The target was a colicin D immunity protein domain-containing protein from Pasteurellaceae, possibly a single domain of it.

Target sequence: MTELLKLAIDFHNKKISVNEFQELYLDKWNGGTKGATQDEQNKEISIYYATECYNPNGIYLHNGEIDEVQLRKEIAEHLRELKLVD

Starting nanobody, numbered sequentially rather than by an antibody scheme: QVQLVESGGGLVQAGGSLRLSCAASGINTLQNHYAWYRQDPGKQRALVARISKRDKQWYDDSVKGRFTISRDNAKNTVHLQMNSLKPEDTAVYYCNAGVLFPVWAYWGQGTQVTVSS

Backbone model:
């Protein structure tokens, strides 16, 4: 399990806040974790794009932005497809 | 259905230039993130350059100053201008895009770049 996917699981399990997750994930992301499988890399990239779209000011979302509810939904689906969460 | 198609690869001598293009279809265009990755045989795809929905750019250190990523949102295209090419730049180059609702990463088919010494 990659460091980025571990971070996503911690966020899914509410061990870190959405803003902390966004900051940490974007800071660590460099195109995919070295040694990740292609399936893992695909999900890391998808999670990166979703996290880039998250706007902390969810009340005033612009086109293509998502709020925390949507971000959690998408990350959960990616983690389920990797069988890392239920 | 989202489809990404790369073009512009080929054989070029060291020191030369190529311009890769990636045409995206099936995308609502306003908020796409794009990236170019490269793949060497038997290796994981590696990020070369990316451009965010707000036109923030990032480059791998090995290509800074030589490669430029750009996009045209009206045409749903992204480009990689590759200057001062080196034999070490030889790889298959892939376009990658983040597409909304749900946000998924999509890949093109890849285009071969071969730089001869």
């Amino acid at each position: 399990m990659t460091e980025l996917l571990k971070l996503a699981i911690d966020f899914h399990n509410k061990k870190i806040s959405v803003n902390e997750f966004q900051e940490l994930y974007l800071d660590k992301w460099n195109g995919g974790t070295k040694g990740a499988t292609q399936d893992e890399q695909n999900k890391e990239i998808s999670i990166y794009y979703a996290t880039e779209c998250y706007n902390p000011n969810g009340i005033y979302l612009h086109n293509g932005e998502i709020d925390e509810v949507q971000l959690r939904k998408e990350i959960a689906e990616h983690l389920r497809e990797l069988k890392l969460v239920d | 259905q989202v489809q990404l198609v790369e073009s512009g690869g080929g054989l070029v001598q060291a020191g030369g230039s190529l311009r890769l293009s990636c045409a995206a279809s099936g995308i609502n265009t306003l908020q796409n993130h794009y990236a170019w990755y490269r793949q060497d045989p038997g290796k994981q795809r590696a990020l070369v350059a990316r451009i965010s929905k707000r036109d923030k750019q990032w480059y791998d250190d090995s290509v800074k100053g030589r490669f430029t990523i750009s996009r045209d949102n009206a045409k749903n295209t992204v480009h990689l201008q590759m200057n001062s090419l080196k034999p070490e730049d030889t790889a298959v180059y892939y376009c990658n895009a983040g597409v909304l609702f749900p946000v998924w990463a999509y890949w093109g088919q890849g285009t071969q770049v071969t730089v001869s010494s």

Every structure and every change in binding described here was predicted by computation, not measured.

The first variant combined two substitutions in the binder, Y to D at position 34 in CDR1 and V to A at position 103 in CDR3. The pair was predicted to be neutral, so the starting design remained the baseline. The tyrosine had only grazed the target's Y49, and the aspartate made no lasting contact. At 103, alanine kept the backbone hydrogen bonds to the target's E74 and H78 and still touched its A50, but gave up valine's packing against Y49 and E74. Elsewhere, the binder's H33 gained a hydrogen bond to target E52 and its F101 reached target Q70, which may have offset the loss.

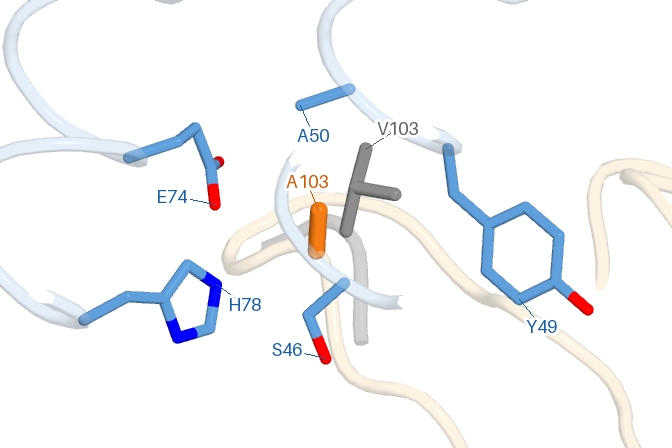
V to A at position 103 near target Y49, A50, E74 and H78, with the old side chain in gray, the new one in orange and target residues in blue. In every panel, a dashed line is a polar contact in that particular model; the description keeps to bonds found in a majority of the models.

Changing L to F at position 100, in CDR3, left computed binding about where it was, and the leucine stayed. Both side chains rested against the target's G64. A glycine offers little besides backbone, so the larger ring probably found nothing extra to grip.

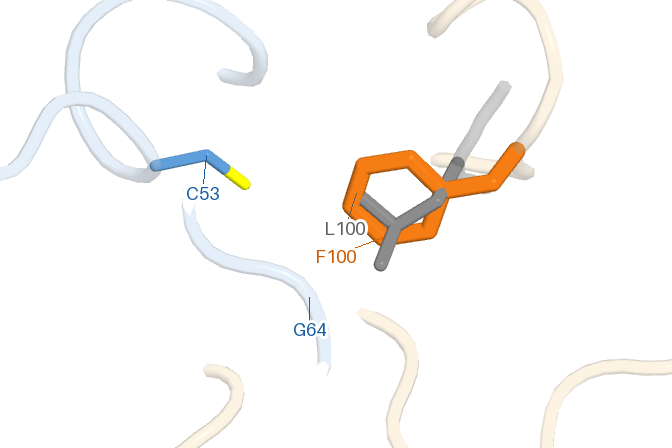
L to F at position 100, with target C53 and G64.

Next came L to M at position 30, in CDR1, together with P to G at position 102, in CDR3. This variant was predicted to destabilize the complex severely and was dropped. Neither residue at 30 held on to the target. The proline had leaned against target E74, whereas glycine hardly reached E74 or H78. Next door, the binder's V103 lost its packing against target Y49 and A50 and its backbone hydrogen bond to E74. Trading a rigid residue for a very flexible one plausibly loosened the loop, although the two substitutions were not separated.

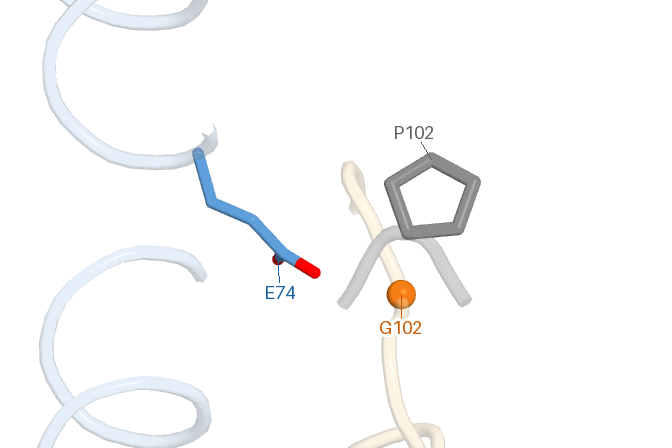
P to G at position 102, beside target E74.

The substitution of W to V at position 104, in CDR3, was predicted to stabilize the complex. The tryptophan had lain across the target's K43, H78 and E81, while valine only brushed S46 and H78. The binder's L47 and N96 also lost packing against target W29 and Y49, respectively. The contacts did not explain the gain, though a bulky ring may have been an awkward fit among those polar side chains. V104 was carried into the new baseline.

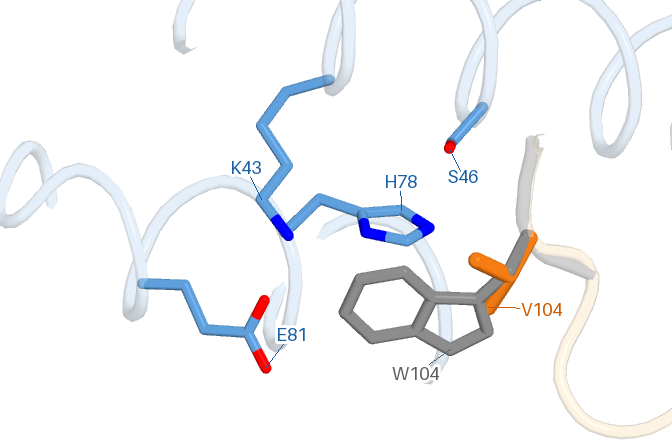
W to V at position 104, with target K43, S46, H78 and E81.

With Y to V at position 34, computed binding went down, and the baseline was kept. The tyrosine's faint touch on target Y49 disappeared, and valine put nothing in its place. So small a contact hardly accounted for the decline.

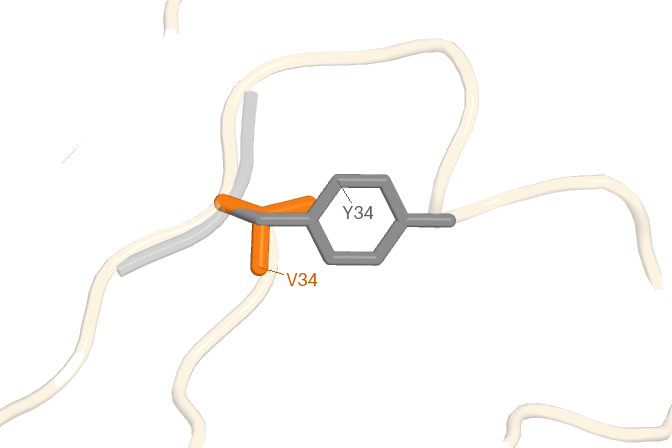
Y to V at position 34, with no target residue close enough to be drawn.

Going from V to I at position 103 was predicted to be beneficial. Isoleucine preserved valine's packing against the target's Y49, A50 and E74, along with the backbone hydrogen bonds to E74 and H78. It also extended to the target's C53 and I66. The extra carbon appeared to fill a largely hydrophobic pocket more completely without disturbing the backbone. I103 joined V104 in the baseline.

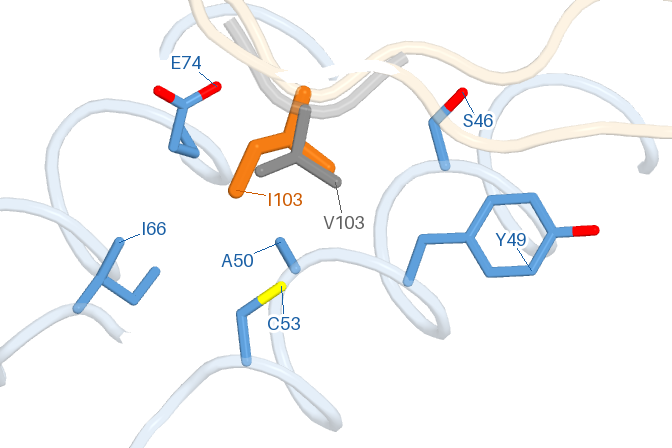
V to I at position 103, among target Y49, A50, C53, I66 and E74.

The change of G to R at position 98, in CDR3, was predicted to be strongly deleterious and was discarded. The glycine had sat just within reach of target Y49. With arginine, the nanobody could not be placed on the target reliably, so no new contacts could be read. There may have been no room for a long, charged side chain, or the loop may have needed a backbone shape that glycine permits.

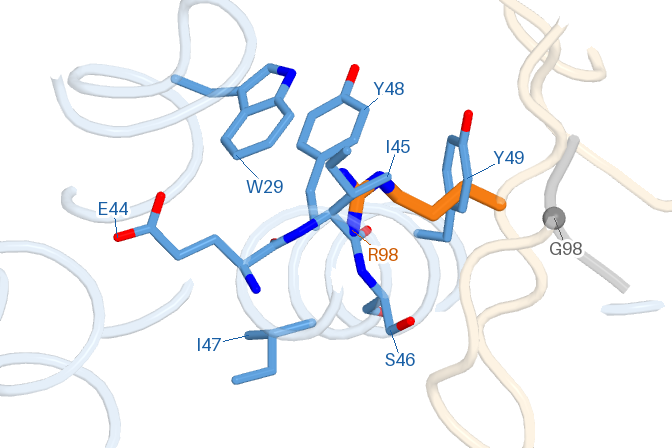
G to R at position 98, laid onto the earlier design's pose near target W29, I45, Y48 and Y49.

Another variant put Y to R at position 34. It was predicted to destabilize the complex and was not retained. Despite its length, arginine formed no persistent contact with the target, and the tyrosine's marginal contact with target Y49 was gone.

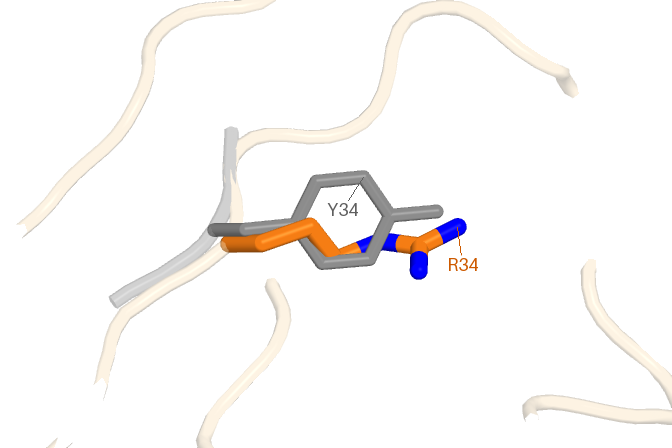
Y to R at position 34, where no target residue lies near enough to appear.

For R to V at position 50, in CDR2, computed binding fell, so the arginine stayed. It had both hydrogen-bonded to the target's Y48 and lain against it. Valine, short and nonpolar, touched target Y49 instead, and the nanobody settled in a different position. Its framework Y37 lost a hydrogen bond to the backbone of target G31, plus packing against G31 and I45. New contacts from binder Q44 to target Q38, and from binder L47 to target W29 and I45, apparently did not compensate. The arginine's reach and polar tip seemed to help set the binder's orientation.

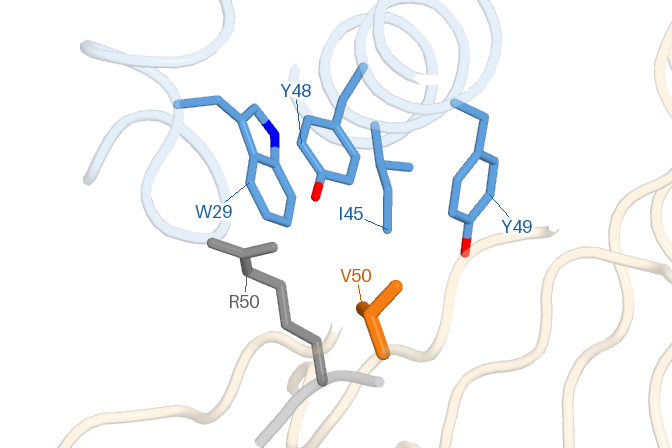
R to V at position 50, with target W29, I45, Y48 and Y49.

Substituting Y to L at position 34 was predicted to be deleterious, leaving the baseline unchanged. Leucine, like valine and arginine, lost the light contact with target Y49 and made no other. The tyrosine might have supported the nanobody's own structure, but that inference was uncertain, since aspartate had been tolerated when paired with alanine at 103.

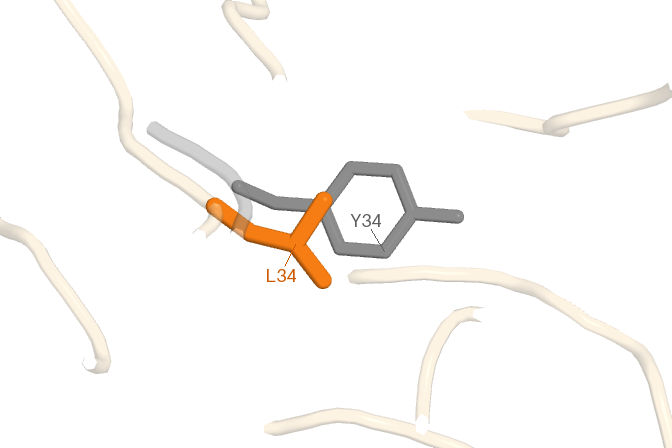
Y to L at position 34, with no target residue in drawing range.

The substitution of K to R at position 53, in CDR2, was predicted to be neutral and was not adopted. Arginine kept the lysine's hydrogen bond to the backbone of target N63, and added packing and a salt bridge with target E65. An exposed ion pair competes with water, which may be why it brought no clear benefit.

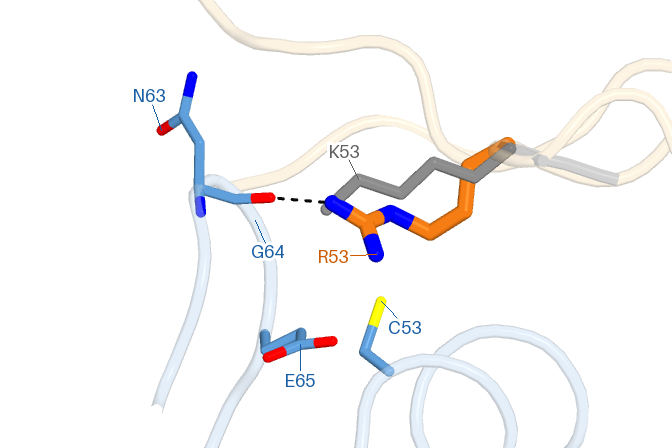
K to R at position 53, with target N63, G64 and E65.

At the neighboring site, R to S at position 54 made little difference to computed binding, and the baseline stood. Serine gave up the arginine's salt bridge with target E65 and no longer engaged the target, while the binder's R50 lost its packing against target Y48. Together with the previous variant, this suggested that pairing a charge with E65 mattered little.

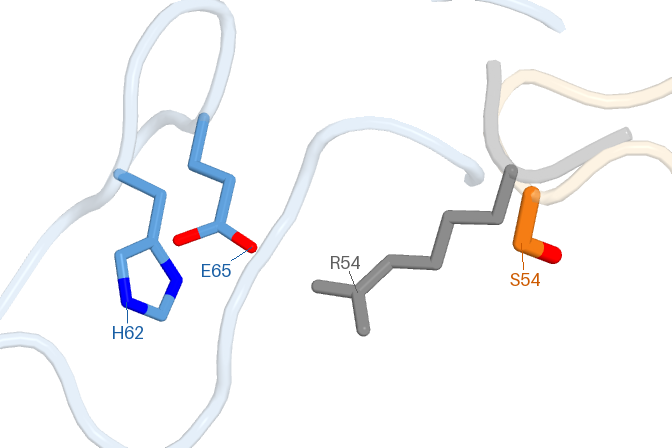
R to S at position 54, with target H62 and E65.

Two CDR3 substitutions then came together, L to T at position 100 and A to F at position 105. They were predicted to destabilize the complex, and neither was kept. Threonine sat against target G64, where leucine in this baseline had only skimmed C53 and G64. Alanine had nestled against the target's I45 and Y49, with a backbone hydrogen bond to S46. Phenylalanine spread over N42, I45, S46 and Y49 but lost that bond. The binder's Y37 also lost its hydrogen bond to target G31, and its R45 and R50 lost packing against target Q38 and Y48, respectively. The ring may have wedged the surfaces apart, though the threonine could have contributed too.

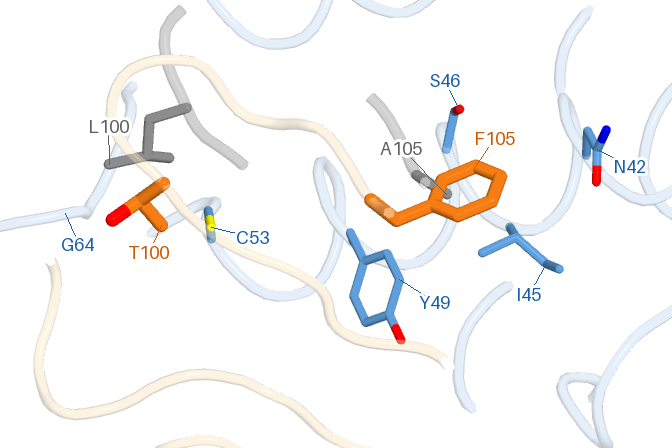
A to F at position 105 and L to T at position 100, with target N42, I45, S46, Y49 and G64.

With N to Y at position 96, in CDR3, computed binding dropped sharply, and the variant was set aside. The asparagine had touched the target's Y49 and hydrogen-bonded to it. Tyrosine yielded no trustworthy model of the complex. A compact polar side chain probably suited this spot, where a large ring would have crowded Y49.

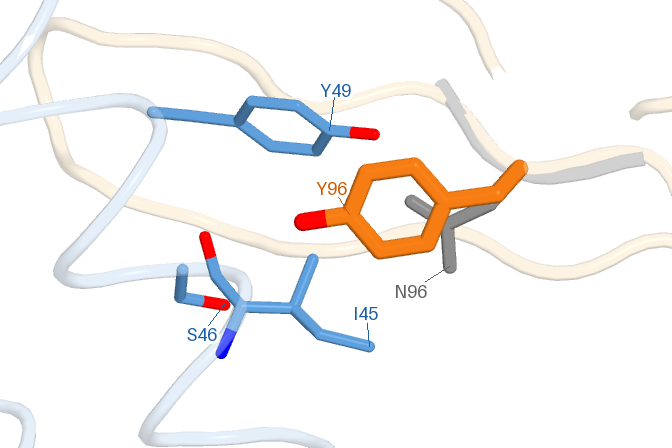
N to Y at position 96, laid onto the earlier design's pose near target I45, S46 and Y49.

The following variant paired Q to S at position 31, in CDR1, with A to S at position 97, in CDR3. It was predicted to stabilize the complex. The glutamine had hydrogen-bonded to the backbone of target Y49 and rested against Y49 and C53, and serine gave all of that up. Position 97 stayed at the fringe of Y49. The gains appeared elsewhere: the binder's R50 formed a salt bridge with target E52 and met target W29, and its Q44 hydrogen-bonded to the backbone of target G35, although its R45 left target Q38. The binder may have seated itself more favorably, but neither serine could be credited alone. Both entered the baseline.

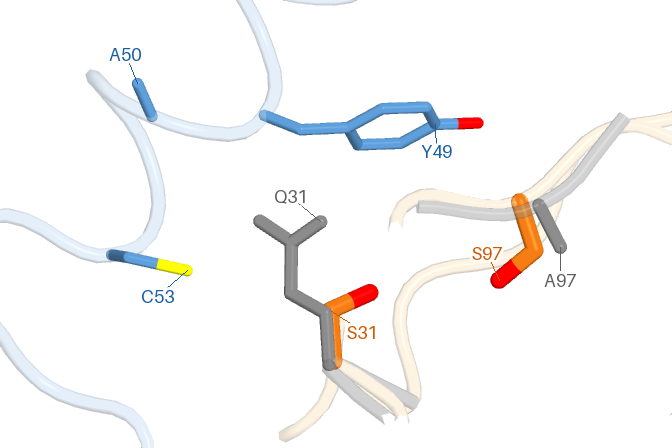
Q to S at position 31 and A to S at position 97, with target Y49, A50 and C53.

Changing L to I at position 100 was predicted to be deleterious, and leucine was retained. Either isomer lay against target G64. The binder's F101 gained contact with target Q70, but its R50 lost the salt bridge with target E52. Isoleucine branches next to the backbone, as threonine does and the tolerated phenylalanine does not, so such branching may have strained this part of the loop.

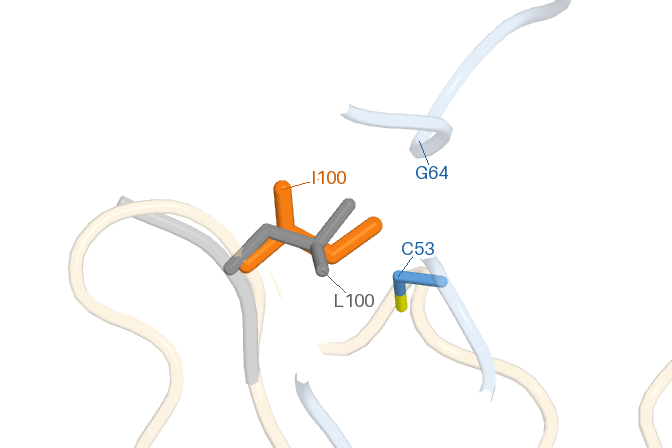
L to I at position 100, with target C53 and G64.

For A to T at position 105, computed binding went down, and the baseline held. Threonine kept alanine's contacts with target I45, Y49 and S46 and added N42. The binder's R45 reached target Q38 and its R54 paired with target E65, but its R50 lost both W29 and the E52 salt bridge on the target. As with phenylalanine, extra bulk here seemed to disturb the fit elsewhere.

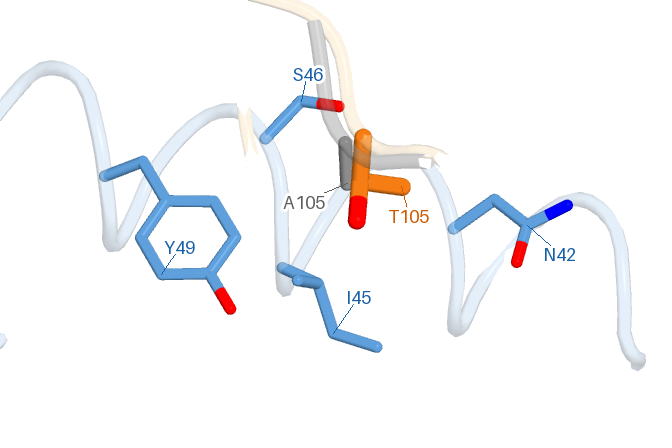
A to T at position 105, with target N42, I45, S46 and Y49.

The substitution of I to F at position 103 was predicted to destabilize the complex and was not carried forward. Phenylalanine touched the same target residues as isoleucine and kept the backbone hydrogen bonds. However, the binder's R50 lost packing against target Y48 and its salt bridge with E52, and its L100 came away from target G64, while its R54 gained a salt bridge with target E65. The ring probably overfilled a pocket that isoleucine matched.

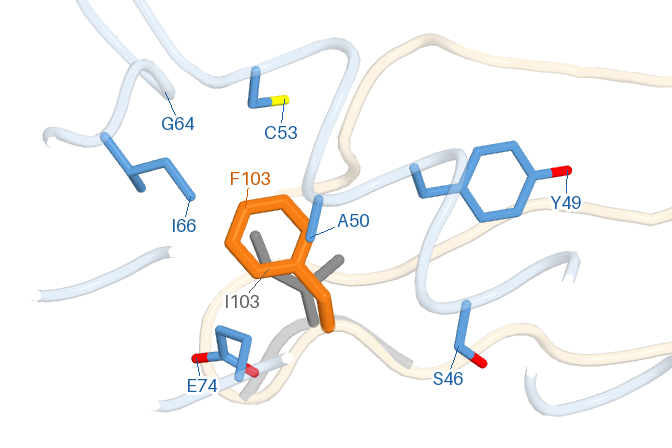
I to F at position 103, among target Y49, A50, C53, I66 and E74.

Combining A to I at position 35, in CDR1, with S to W at position 97 was predicted to be highly deleterious, and both were rejected. Isoleucine pressed against target W29 and Y49, where alanine had scarcely met Y49. Tryptophan, for all its size, remained as peripheral to Y49 as serine. The binder's Q44 lost packing against target Q41, and its R50 lost packing against target Y48 and the bridge to E52. Crowding was a plausible cause, but it could not be assigned to either substitution.

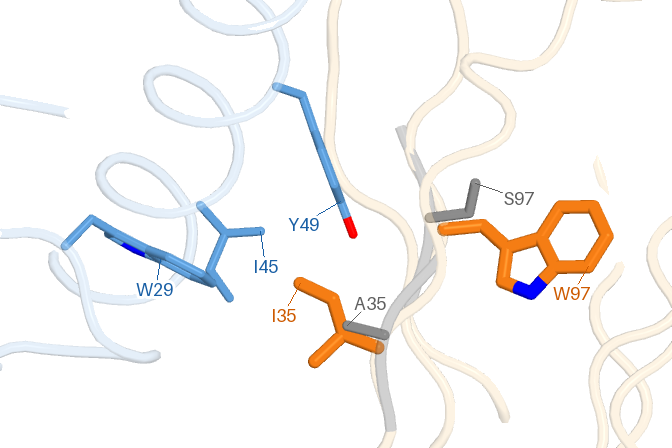
A to I at position 35 and S to W at position 97, with target W29, I45 and Y49.

The best design overall carried Q to S at position 31, A to S at position 97, V to I at position 103 and W to V at position 104. Its computed binding was far above that of the starting nanobody, and its interface was modelled with confidence.

Final sequence: QVQLVESGGGLVQAGGSLRLSCAASGINTLSNHYAWYRQDPGKQRALVARISKRDKQWYDDSVKGRFTISRDNAKNTVHLQMNSLKPEDTAVYYCNSGVLFPIVAYWGQGTQVTVSS

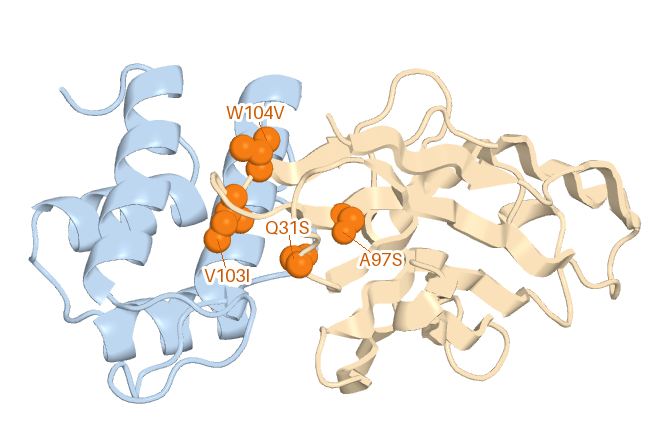
The whole final complex, with the target in pale blue, the binder in pale orange and the side chains that differ from the start as orange spheres.

Taken together, the predictions favored a close fit around the target's helical stretch from I45 to C53, centered on Y49. In the binder, position 103 did best with a medium-sized aliphatic side chain, isoleucine, reaching target C53 and I66 while its backbone bonded to E74 and H78. Position 50 favored a long, positively charged arginine that could engage target W29, Y48 and E52. Beside target Y49, the preferred binder residues were small: asparagine at 96 for hydrogen bonding, glycine at 98 and alanine at 105. The binder's framework residues Y37, Q44, R45, L47 and W107, never varied, completed the interface along the target's loop around G31 and the nearby Q41, N42 and I45.

Around that core, the predictions favored valine over tryptophan at 104, leucine or phenylalanine at 100, tyrosine at 34, the two serines as a pair and, more tentatively, proline at 102. They gave no clear reward for salt bridges to target E65. Above all, they argued against adding bulk near the target's Y49, where larger side chains often kept or added local contacts while costing interactions elsewhere, particularly those of the binder's R50.